# Mutating an antibody Fv against a bacterial tRNA synthetase RNA-binding protein

The target was a bacterial tRNA synthetase RNA-binding protein: MTVAPASVRVDAWLWAVRVFKTRSAATAACRAGHVKIDGTSVKAAQPVRPGQRVTVRRPGHEQVLEVVQLLTKRVGAPVAAAAYVDHSPPPPPALHAAVPRRDRGAGRPTKKDRREMDRLRGL

The starting Fv, numbered sequentially along each chain, was: VH: EVQLVESGGGLVQPGGSLRLSCAASGFTFEVTIMHWVRQAPGKGLEWVASIIVHSGATSYADSVKGRFTISADTSKNTAYLQMNSLRAEDTAVYYCARTEVSDESASGAFNYWGQGTLVTVSS VL: DIQMTQSPSSLSASVGDRVTITCRASQSISSNLAWYQQKPGKAPKLLIYSASSLQSGVPSRFSGSRSGTDFTLTISSLQPEDFATYYCQQLDGFPLTFGQGTKVEIK

This is the structural model for those sequences.
């Protein structure tokens, strides 16, 4: 009788479920302190188990994934989506009513920048 | 033995509604992804919707978004497709299919299919 | 959306022929591709998963391969029961799109 593994490394799991495109990107994110399990920063080799929450810090947002299925191979989109429950916060609200002002030292707005501001204001 | 049995097809007028059922047996329903795929007479296969049974997460083809709702009831081992605002172009045989979620079936392929149920949308 | 361009749309072949059917993805899908066989009036049947892995119970004359975004289903020696329509499907991203199909007919 073969016993299935009770855990898998967090970097391997994040790669397997397509949170990172490559295994090395997942490992690097762990080493940079961007990955937490249940609120605690972890090493790339730290095992995950079903029911834990894995948080991945991204530029401008975070992913919060509750582990459902341990997988050791990189899978297709439907299987990846079935391996966790996504608790990620919604995307930041659009700043539709106000566009951040450019810093005085950033230089003059270009023609493109003015057109972009007008579009965000609904013009 | 894995079985998927669709039911609920029939003749309906444009603008009408219909609910399809896919009764599942011979596997652990909770750890699967259920799909609906349709095939218009003489045409190819078109993916319609998927549900990750344990989480309730869903995905839809653009052609049905806002009109169709996929759901699953684990107490009855049954997936459903609620079809509202039906159009003539929705006329097809509707198949349910499943993806098993495991390392052994990491592909996400639809490895079991039902026999199909015919939906005809006609004045 | 990822489009799957399948060719040819139909072909005629004799028993014993080697048959090759191709699908091209509009972007990289890695090996997230399946091949299905469908006979008239029947549901599709899975043949190949993960681009090249043979589904249990499928004869070894069926094989799949990948070169970049090009995918090939090969039947090494066509049998009478192989006259059917074949579909590829990408599984790399939603929507989970199918190719248009290839009908294999007896010559």
């Amino acid at each position: 009788m073969t016993v299935a593994p009770a855990s898998v490394r967090v970097d391997a799991w994040l790669w397997a479920v397509r949170v990172f495109k490559t295994r090395s990107a997942a490992t690097a994110a762990c080493r940079a302190g961007h990955v937490k399990i249940d609120g605690t920063s972890v090493k790339a080799a730290q095992p995950v188990r079903p029911g834990q929450r894995v948080t991945v810090r991204r530029p401008g947002h975070e992913q919060v994934l509750e582990v459902v299925q341990l997988l050791t191979k990189r899978v297709g989109a439907p299987v990846a989506a079935a391996a966790y429950v996504d608790h990620s916060p919604p995307p930041p609200p659009a700043l539709h009513a106000a566009v951040p002002r450019r810093d005085r030292g950033a230089g003059r707005p270009t023609k493109k920048d003015r057109r972009e501001m007008d579009r965000l204001r609904g013009l | 033995e894995v079985q998927l049995v669709e039911s609920g097809g029939g003749l309906v007028q444009p603008g009408g509604s219909l609910r399809l059922s896919c009764a599942a047996s011979g596997f652990t329903f909770e750890v699967t992804i259920m799909h609906w795929v349709r095939q218009a007479p003489g045409k190819g296969l078109e993916w319609v919707a998927s549900i990750i049974v344990h989480s309730g997460a869903t995905s839809y083809a653009d052609s049905v978004k806002g009109r169709f709702t996929i759901s699953a009831d684990t107490s009855k081992n049954t997936a459903y497709l609620q079809m509202n605002s039906l159009r003539a172009e929705d006329t097809a045989v509707y198949y349910c299919a499943r993806t098993e979620v495991s390392d052994e079936s990491a592909s996400g392929a639809f490895n079991y299919w039902g026999q199909g149920t015919l939906v005809t949308v006609s004045s | 959306d990822i489009q799957m361009t399948q060719s040819p749309s139909s072909l005629s072949a004799s028993v014993g022929d080697r048959v090759t059917i191709t699908c091209r993805a509009s972007q990289s899908i890695s090996s997230n591709l399946a091949w299905y066989q469908q006979k008239p009036g029947k549901a599709p049947k899975l043949l190949i998963y993960s681009a090249s892995s043979l589904q249990s119970g499928v004869p070894s004359r069926f094989s799949g391969s990948r070169s970049g975004t090009d995918f090939t289903l090969t039947i090494s020696s066509l049998q009478p029961e192989d006259f059917a329509t074949y579909y590829c499907q990408q599984l790399d991203g939603f929507p989970l799109t199918f190719g248009q199909g290839t009908k294999v007919e007896i010559k």

All structures and binding effects here came from computation rather than measurement.

Step 1. The first mutation was heavy H54W. In the starting design, the initial parent, this CDR-H2 histidine rested against target Val68 and hydrogen-bonded to the backbone of target Ala82. With tryptophan in place, the binder was predicted to underperform the parent, which was kept. The variant could not be placed reliably on the target, so the cause was uncertain, though the larger ring may have been hard to accommodate.

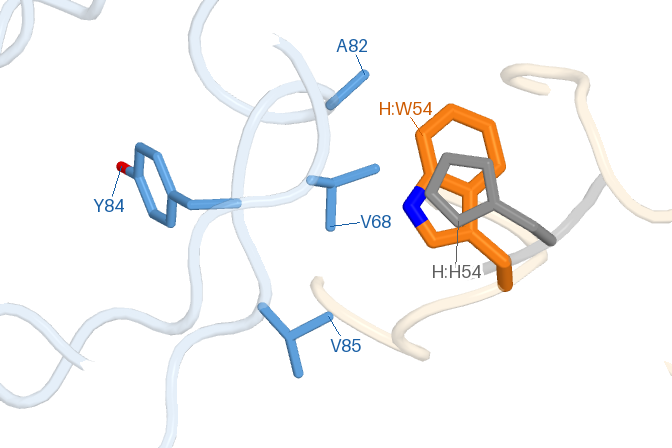
Heavy H54W near target Val68, Ala82, Tyr84 and Val85, with the old side chain in gray, the new one in orange and the target's residues in blue. Only one of the repeated predictions is pictured each time, with dashes for its possible hydrogen bonds; some don't hold up in repeat predictions, and the text doesn't count them.

Step 2. Heavy I52F and S55G came with light L96Q. Heavy Ile52 lay against target Ala81 and Ala82, heavy Ser55 grazed target Val85, and light Leu96 pressed on target Pro78. Swapped into the parent, the trio impaired predicted binding and was dropped. Heavy Phe52 kept both alanines, but light Gln96 only brushed the proline. The binder shifted, losing hydrogen bonds to target Arg18, Ala77 and Ala82 while making new contacts through its heavy chain. Putting a polar amide beside a nonpolar ring may have contributed.

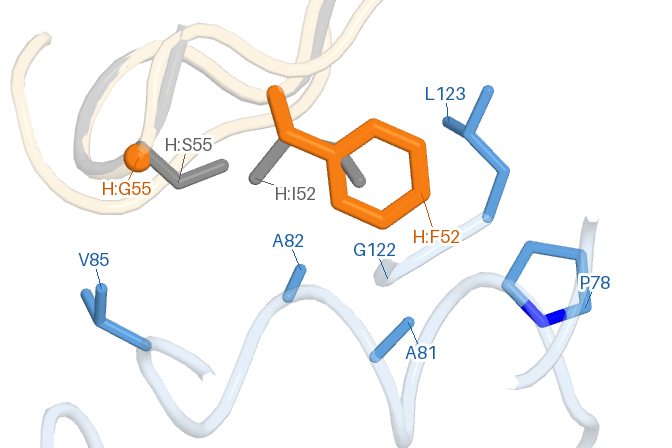
Heavy I52F and S55G near target Pro78, Ala81, Ala82 and Val85, with the parent laid onto the new pose.

Step 3. Light D92H replaced a CDR-L3 aspartate that formed a salt bridge with target Arg18 and hydrogen-bonded to it through its own backbone. The predicted outcome, with the parent as the point of comparison, was a large loss, and the aspartate stayed. No trustworthy binding arrangement emerged. Histidine carries no negative charge, so it probably made a poor partner for the arginine.

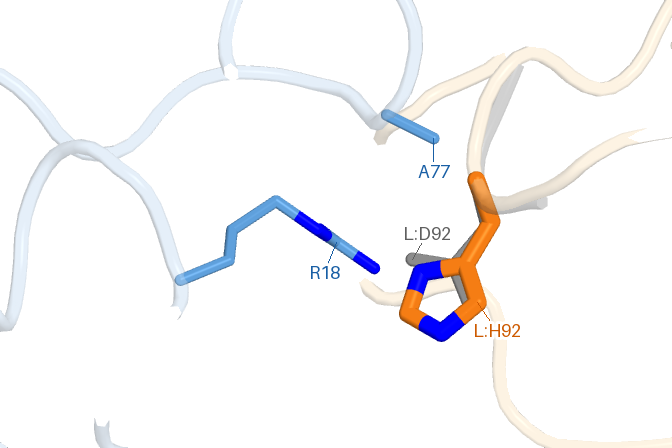
Light D92H near target Arg18 and Ala77, with the variant laid onto the parent's pose.

Step 4. Heavy D103Y and A106F were combined with light F94I. Heavy Asp103 touched target Leu71 and hydrogen-bonded to target Thr72, heavy Ala106 met target Val75, and light Phe94 covered target Ala77 and Pro78. The binder carrying these mutations underperformed the parent in predicted binding and was set aside. In a shifted pose, heavy Tyr103 reached target Ala4, Pro5, Gln69 and Leu70, and heavy Phe106 spread over target Gln69, Leu71, Val75 and Val79. Light Ile94 had no lasting contact. The added aromatic packing apparently did not make up for what was surrendered.

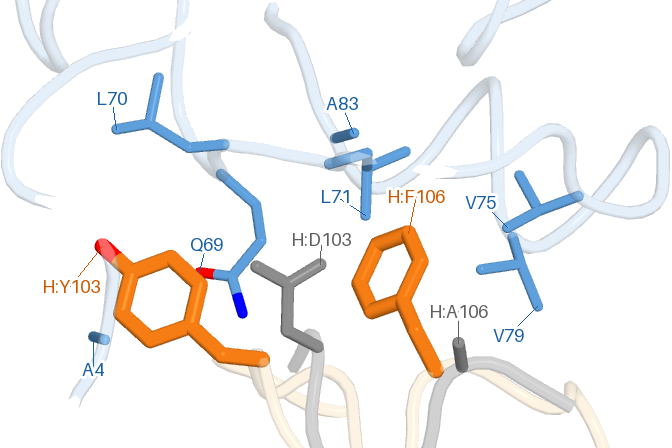
Heavy D103Y and A106F near target Gln69, Leu70, Leu71, Val75 and Val79, with the parent laid onto the new pose.

Step 5. Heavy I52E and G108S were made alongside light G93S. Heavy Ile52 sat on target Ala81 and Ala82, heavy Gly108 skimmed target Pro78 and Val79, and light Gly93 skimmed target Ala77. The computed result was a steep decline from the parent, so none was kept. The model found no dependable pose. A charge facing the alanines could have been costly, as could side chains where glycines had left room.

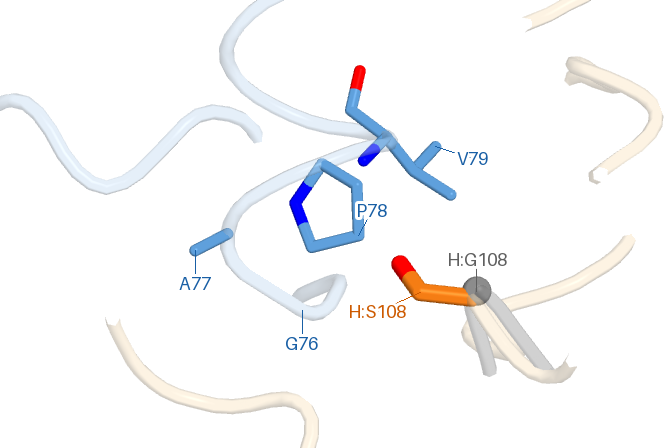
Heavy G108S near target Gly76, Ala77, Pro78 and Val79, with the variant laid onto the parent's pose.

Step 6. Light F94I was tried alone, removing the ring that lay over target Ala77 and Pro78. With this mutation, predicted binding went down, and the parent was retained. The isoleucine only brushed the proline. The pose moved, the backbone hydrogen bond to target Ala77 passed from light Leu91 to light Asp92, and the aspartate lost its backbone bond to target Arg18. Aromatic faces stack well on proline, and a branched side chain seemed a poor substitute despite being hydrophobic.

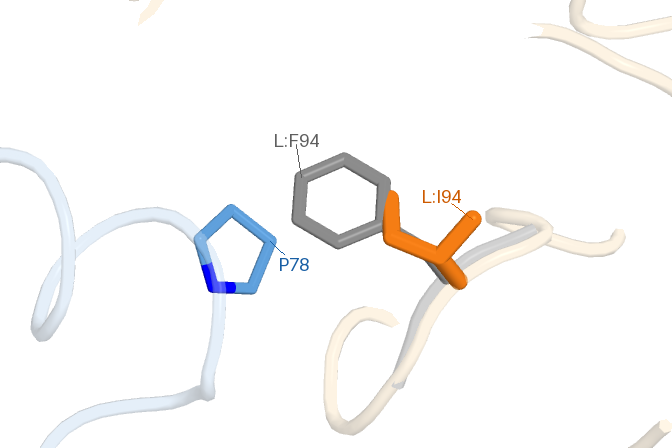
Light F94I beside target Pro78, with the parent laid onto the new pose.

Step 7. Heavy H54T and V101E joined light N32I. Heavy His54 engaged target Val68 and Ala82, heavy Val101 also touched Ala82, and light Asn32 lay just within reach of target Arg18, Val75 and Gly76. With all three in place, the binder was predicted to roughly match the parent, which stayed. Neither new heavy-chain residue held a steady contact, and heavy Asp103 loosened its grip. However, light Ile32 settled on target Gly76 and heavy His35 on target Pro78, so gains and losses may have cancelled.

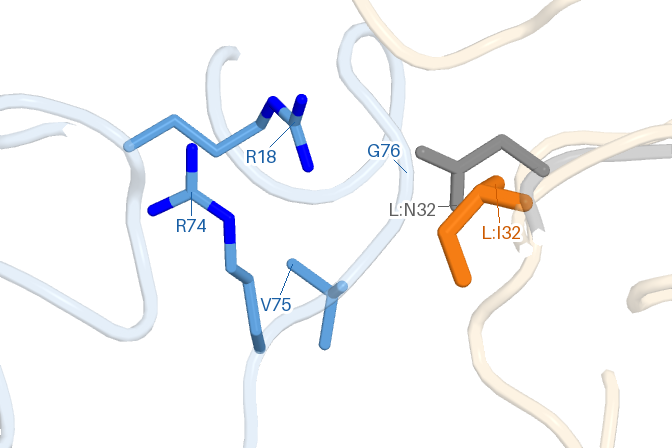
Light N32I near target Arg18, Arg74, Val75 and Gly76.

Step 8. Light G93P replaced a CDR-L3 glycine that made only glancing contact with target Ala77. Swapped into the parent, it boosted predicted binding, and this variant became the new parent. The proline had no stable target contact. As the binder shifted, heavy Val31 met target Val68, while heavy Val101 gained target Ala83 and a backbone hydrogen bond to target Gln69. The light chain lost its bonds to target Ala77 and Arg18, salt bridge included. Proline may have stiffened the loop usefully, but the contacts did not clearly explain the gain.

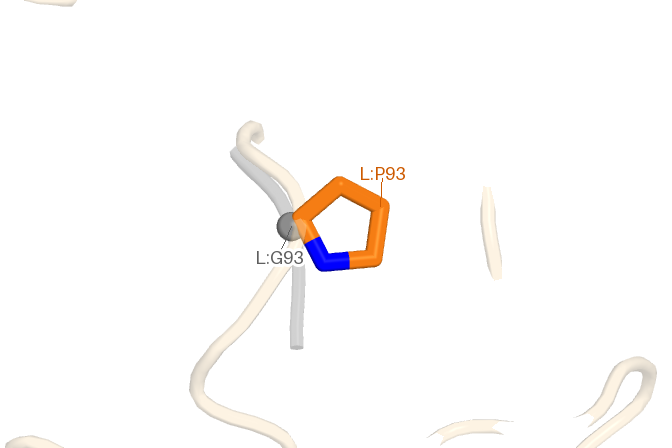
Light G93P, with the previous parent laid onto the new pose and no target residue close enough to draw.

Step 9. Heavy V101L came with light N32H and P93D. Heavy Val101 touched target Gln69, Ala82 and Ala83, light Asn32 grazed target Gly76, and light Pro93 had no steady partner. Against the parent, the predicted outcome was a large gain, and all three were carried forward. In a different pose, heavy Leu101 rested on target Ala82, light His32 covered target Val75 and Gly76, and light Asp93 lightly touched target Arg18 and Ala77. Light Asp92 again formed its salt bridge. Fuller packing and extra negative charge near the arginine may both have helped, though no mutation could be credited individually.

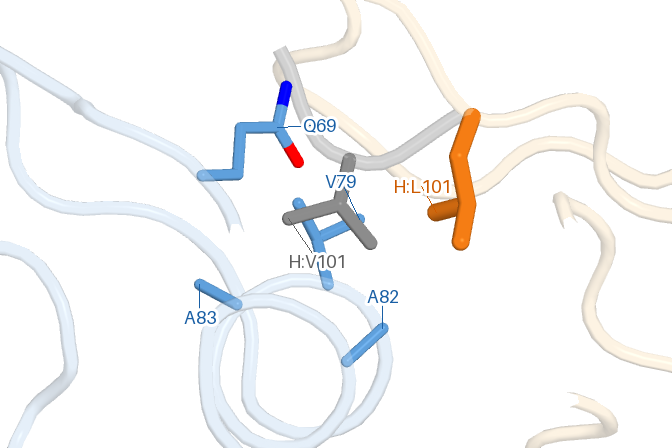
Heavy V101L near target Gln69, Val79, Ala82 and Ala83.

Step 10. Heavy A106P and S107H were paired with light L91D. All three old contacts were faint: heavy Ala106 with target Val75, heavy Ser107 with target Val79, and light Leu91 with target Gly76, Ala77 and Pro78. The resulting binder about matched the parent in predicted binding and did not replace it. Heavy Pro106 nestled against target Leu71 and Val75, while the other two contacts stayed faint. These positions seemed peripheral enough to tolerate quite different chemistry.

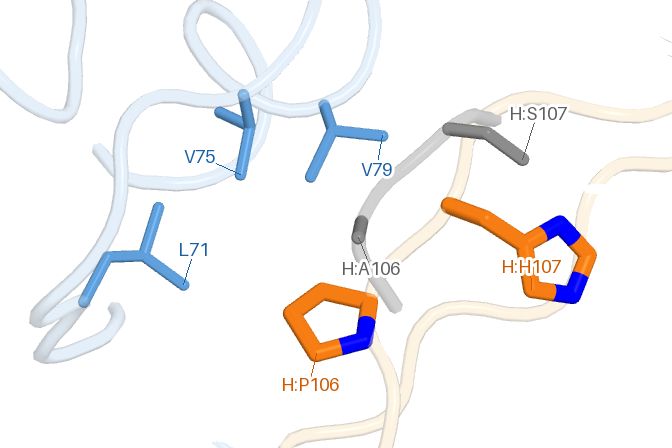
Heavy A106P and S107H near target Leu71, Val75 and Val79, with the parent laid onto the new pose.

Step 11. Heavy H54L and D103Q were made with light L91A. Heavy His54 touched target Val68 and bonded to the target's Ala82 backbone. Heavy Asp103 now only skimmed target Thr2, Ala4 and Gln69, and light Leu91 skimmed target Gly76 through Pro78. The computed outcome was a decline, leaving the parent unchanged. The pose shifted, and heavy Leu54 kept the valine contact, but its side chain could not hydrogen-bond. With the other two positions still marginal, that was a plausible cause, although the step 7 combination had lost the same bond at no net cost.

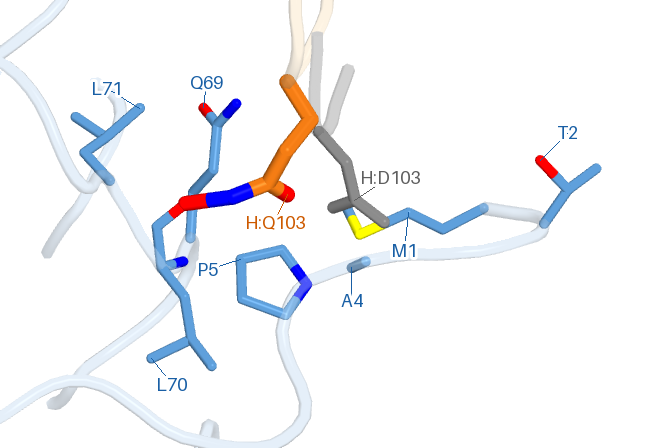
Heavy D103Q near target Thr2, Ala4, Gln69, Leu70 and Leu71.

Step 12. Heavy E104R and S107Y accompanied light D92L. Heavy Glu104 had no regular contact, heavy Ser107 grazed target Val79, and light Asp92 held target Arg18 and the backbone of target Ala77. With these mutations, predicted binding fell far below the parent's, and they were discarded. In a shifted pose, light Leu92 kept the Ala77 bond but lost the arginine, while both new heavy-chain residues made only weak contact. Together with step 3, this suggested that the aspartate mattered, though step 8 showed that one pose could do without its salt bridge.

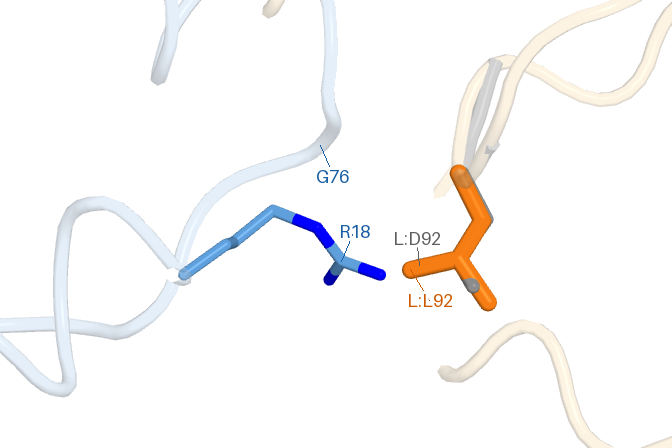
Light D92L near target Arg18 and Gly76, with the parent laid onto the new pose.

Step 13. The mutations were heavy I33W, H54V and D103T. Heavy Ile33, in CDR-H1, sat against target Pro78 and Ala82, heavy His54 engaged target Val68 and Ala82, and heavy Asp103 was peripheral. With these in place, the binder was predicted to fall well short of the parent, which was kept. Its position on the target was unresolved. Tryptophan may have crowded the target's helix, and valine could not replace histidine's hydrogen bond, but the effects could not be separated.

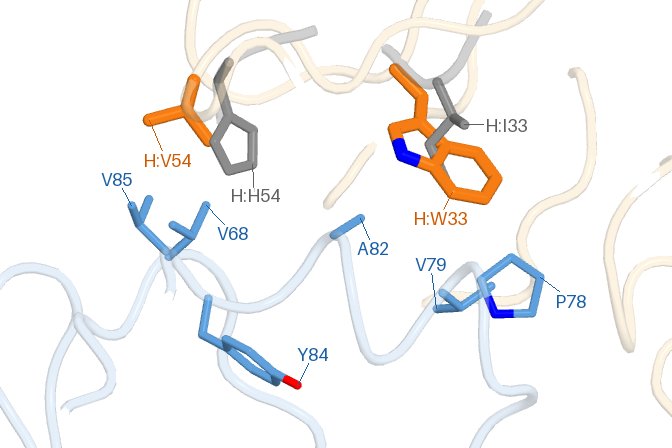
Heavy I33W and H54V near target Val68, Pro78, Ala82 and Val85.

Step 14. Heavy I52F was tried alone, at the isoleucine lying on target Ala81 and Ala82. Swapped into the parent, it severely impaired predicted binding and was rejected. The ring kept both alanines and added target Pro78, but the binder moved and heavy His54 lost target Val68. Small helix residues invite a close approach, and the larger side chain probably disturbed that fit.

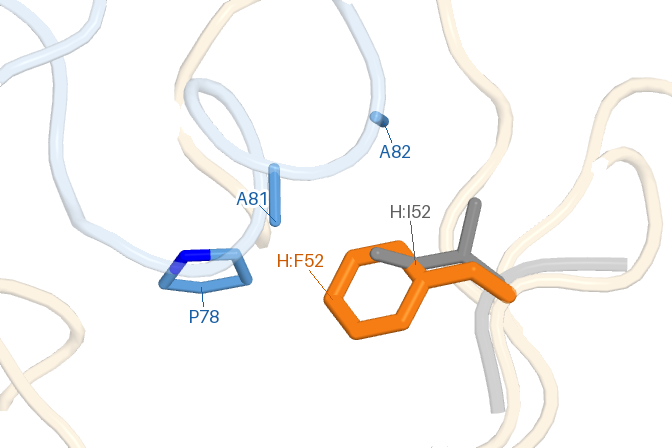
Heavy I52F against target Pro78, Ala81 and Ala82.

Step 15. Heavy S105D altered a CDR-H3 serine with no consistent target contact. Compared with the parent, the predicted outcome was a wash, and the serine stayed. The pose shifted, but the aspartate found no partner either, which probably left its charge with little to contribute.

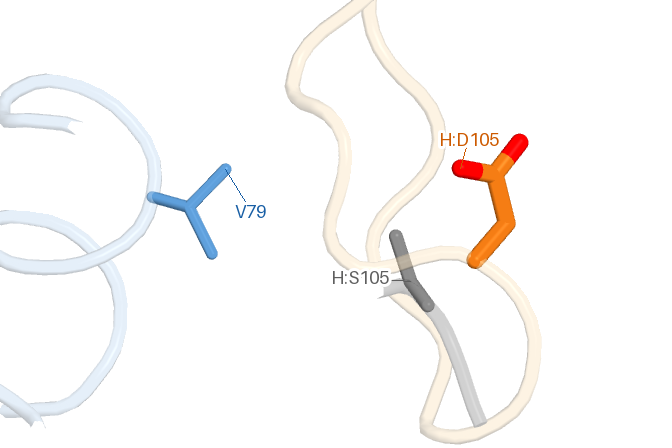
Heavy S105D near target Val79.

Step 16. Heavy L101I, S102P and A106P were combined in CDR-H3. Heavy Leu101 rested on target Ala82, heavy Ser102 brushed target Gln69, and heavy Ala106 brushed target Val75. This binder underperformed the parent in predicted binding and was not adopted. The pose shifted, with heavy Ile101 still on the alanine, heavy Pro102 out of steady contact, and heavy Pro106 making a backbone hydrogen bond to target Gly76. Since step 10 had tolerated A106P in other company, the new branching at 101 or the added rigidity at 102 may have strained the loop.

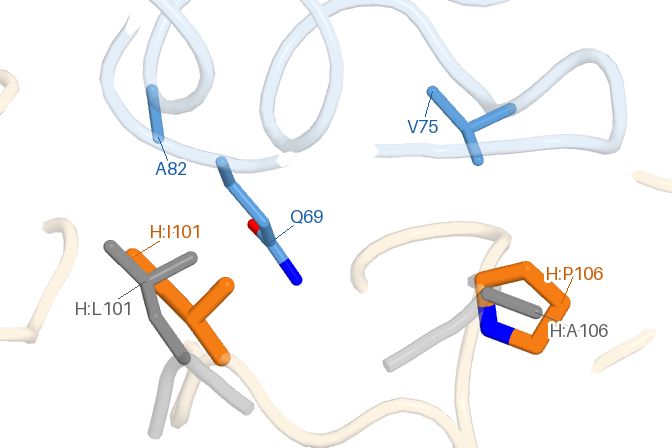
Heavy L101I and A106P near target Gln69, Val75 and Ala82.

The best design overall came from step 9. It differed from the start by heavy V101L, light N32H and light G93D, had a confidently modelled interface, and was predicted to bind far better.

Its sequence was: VH: EVQLVESGGGLVQPGGSLRLSCAASGFTFEVTIMHWVRQAPGKGLEWVASIIVHSGATSYADSVKGRFTISADTSKNTAYLQMNSLRAEDTAVYYCARTELSDESASGAFNYWGQGTLVTVSS VL: DIQMTQSPSSLSASVGDRVTITCRASQSISSHLAWYQQKPGKAPKLLIYSASSLQSGVPSRFSGSRSGTDFTLTISSLQPEDFATYYCQQLDDFPLTFGQGTKVEIK

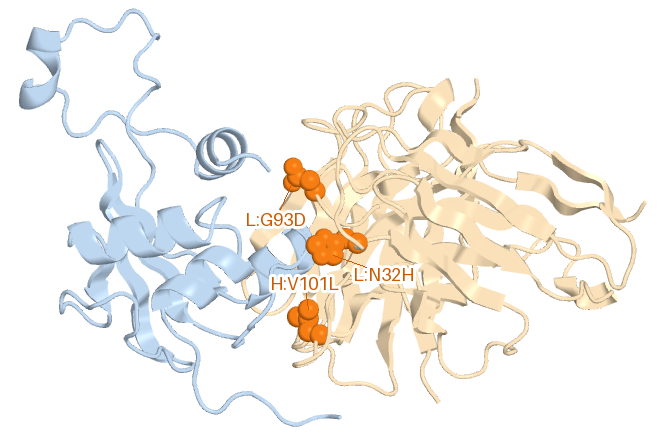
The final complex, with the target in pale blue, the binder in pale orange and the side chains that differ from the start as orange spheres.

The predictions favored a close, nonpolar fit around the target's helix from Ala77 to Ala82. Medium-sized aliphatic side chains suited it at heavy Ile33, Ile52 and Leu101 and light Leu96, with an aromatic ring at light Phe94 over target Pro78. Heavy His54 supplied both packing on target Val68 and a hydrogen bond to the helix backbone, while heavy Ser55 met target Val85.

Beside the helix, the predictions favored an acid at light 92 facing target Arg18. The best combination also put histidine at light 32 over target Val75 and Gly76, and another aspartate at light 93. Heavy 105 to 107 and light 91 appeared more permissive.

The predictions argued against bulkier rings at heavy 52 and 54, and possibly 33, against trading light Phe94 for isoleucine, and against removing the charge at light 92. Extra contact alone was a poor guide, since larger side chains sometimes touched more of the target while predicted binding fell.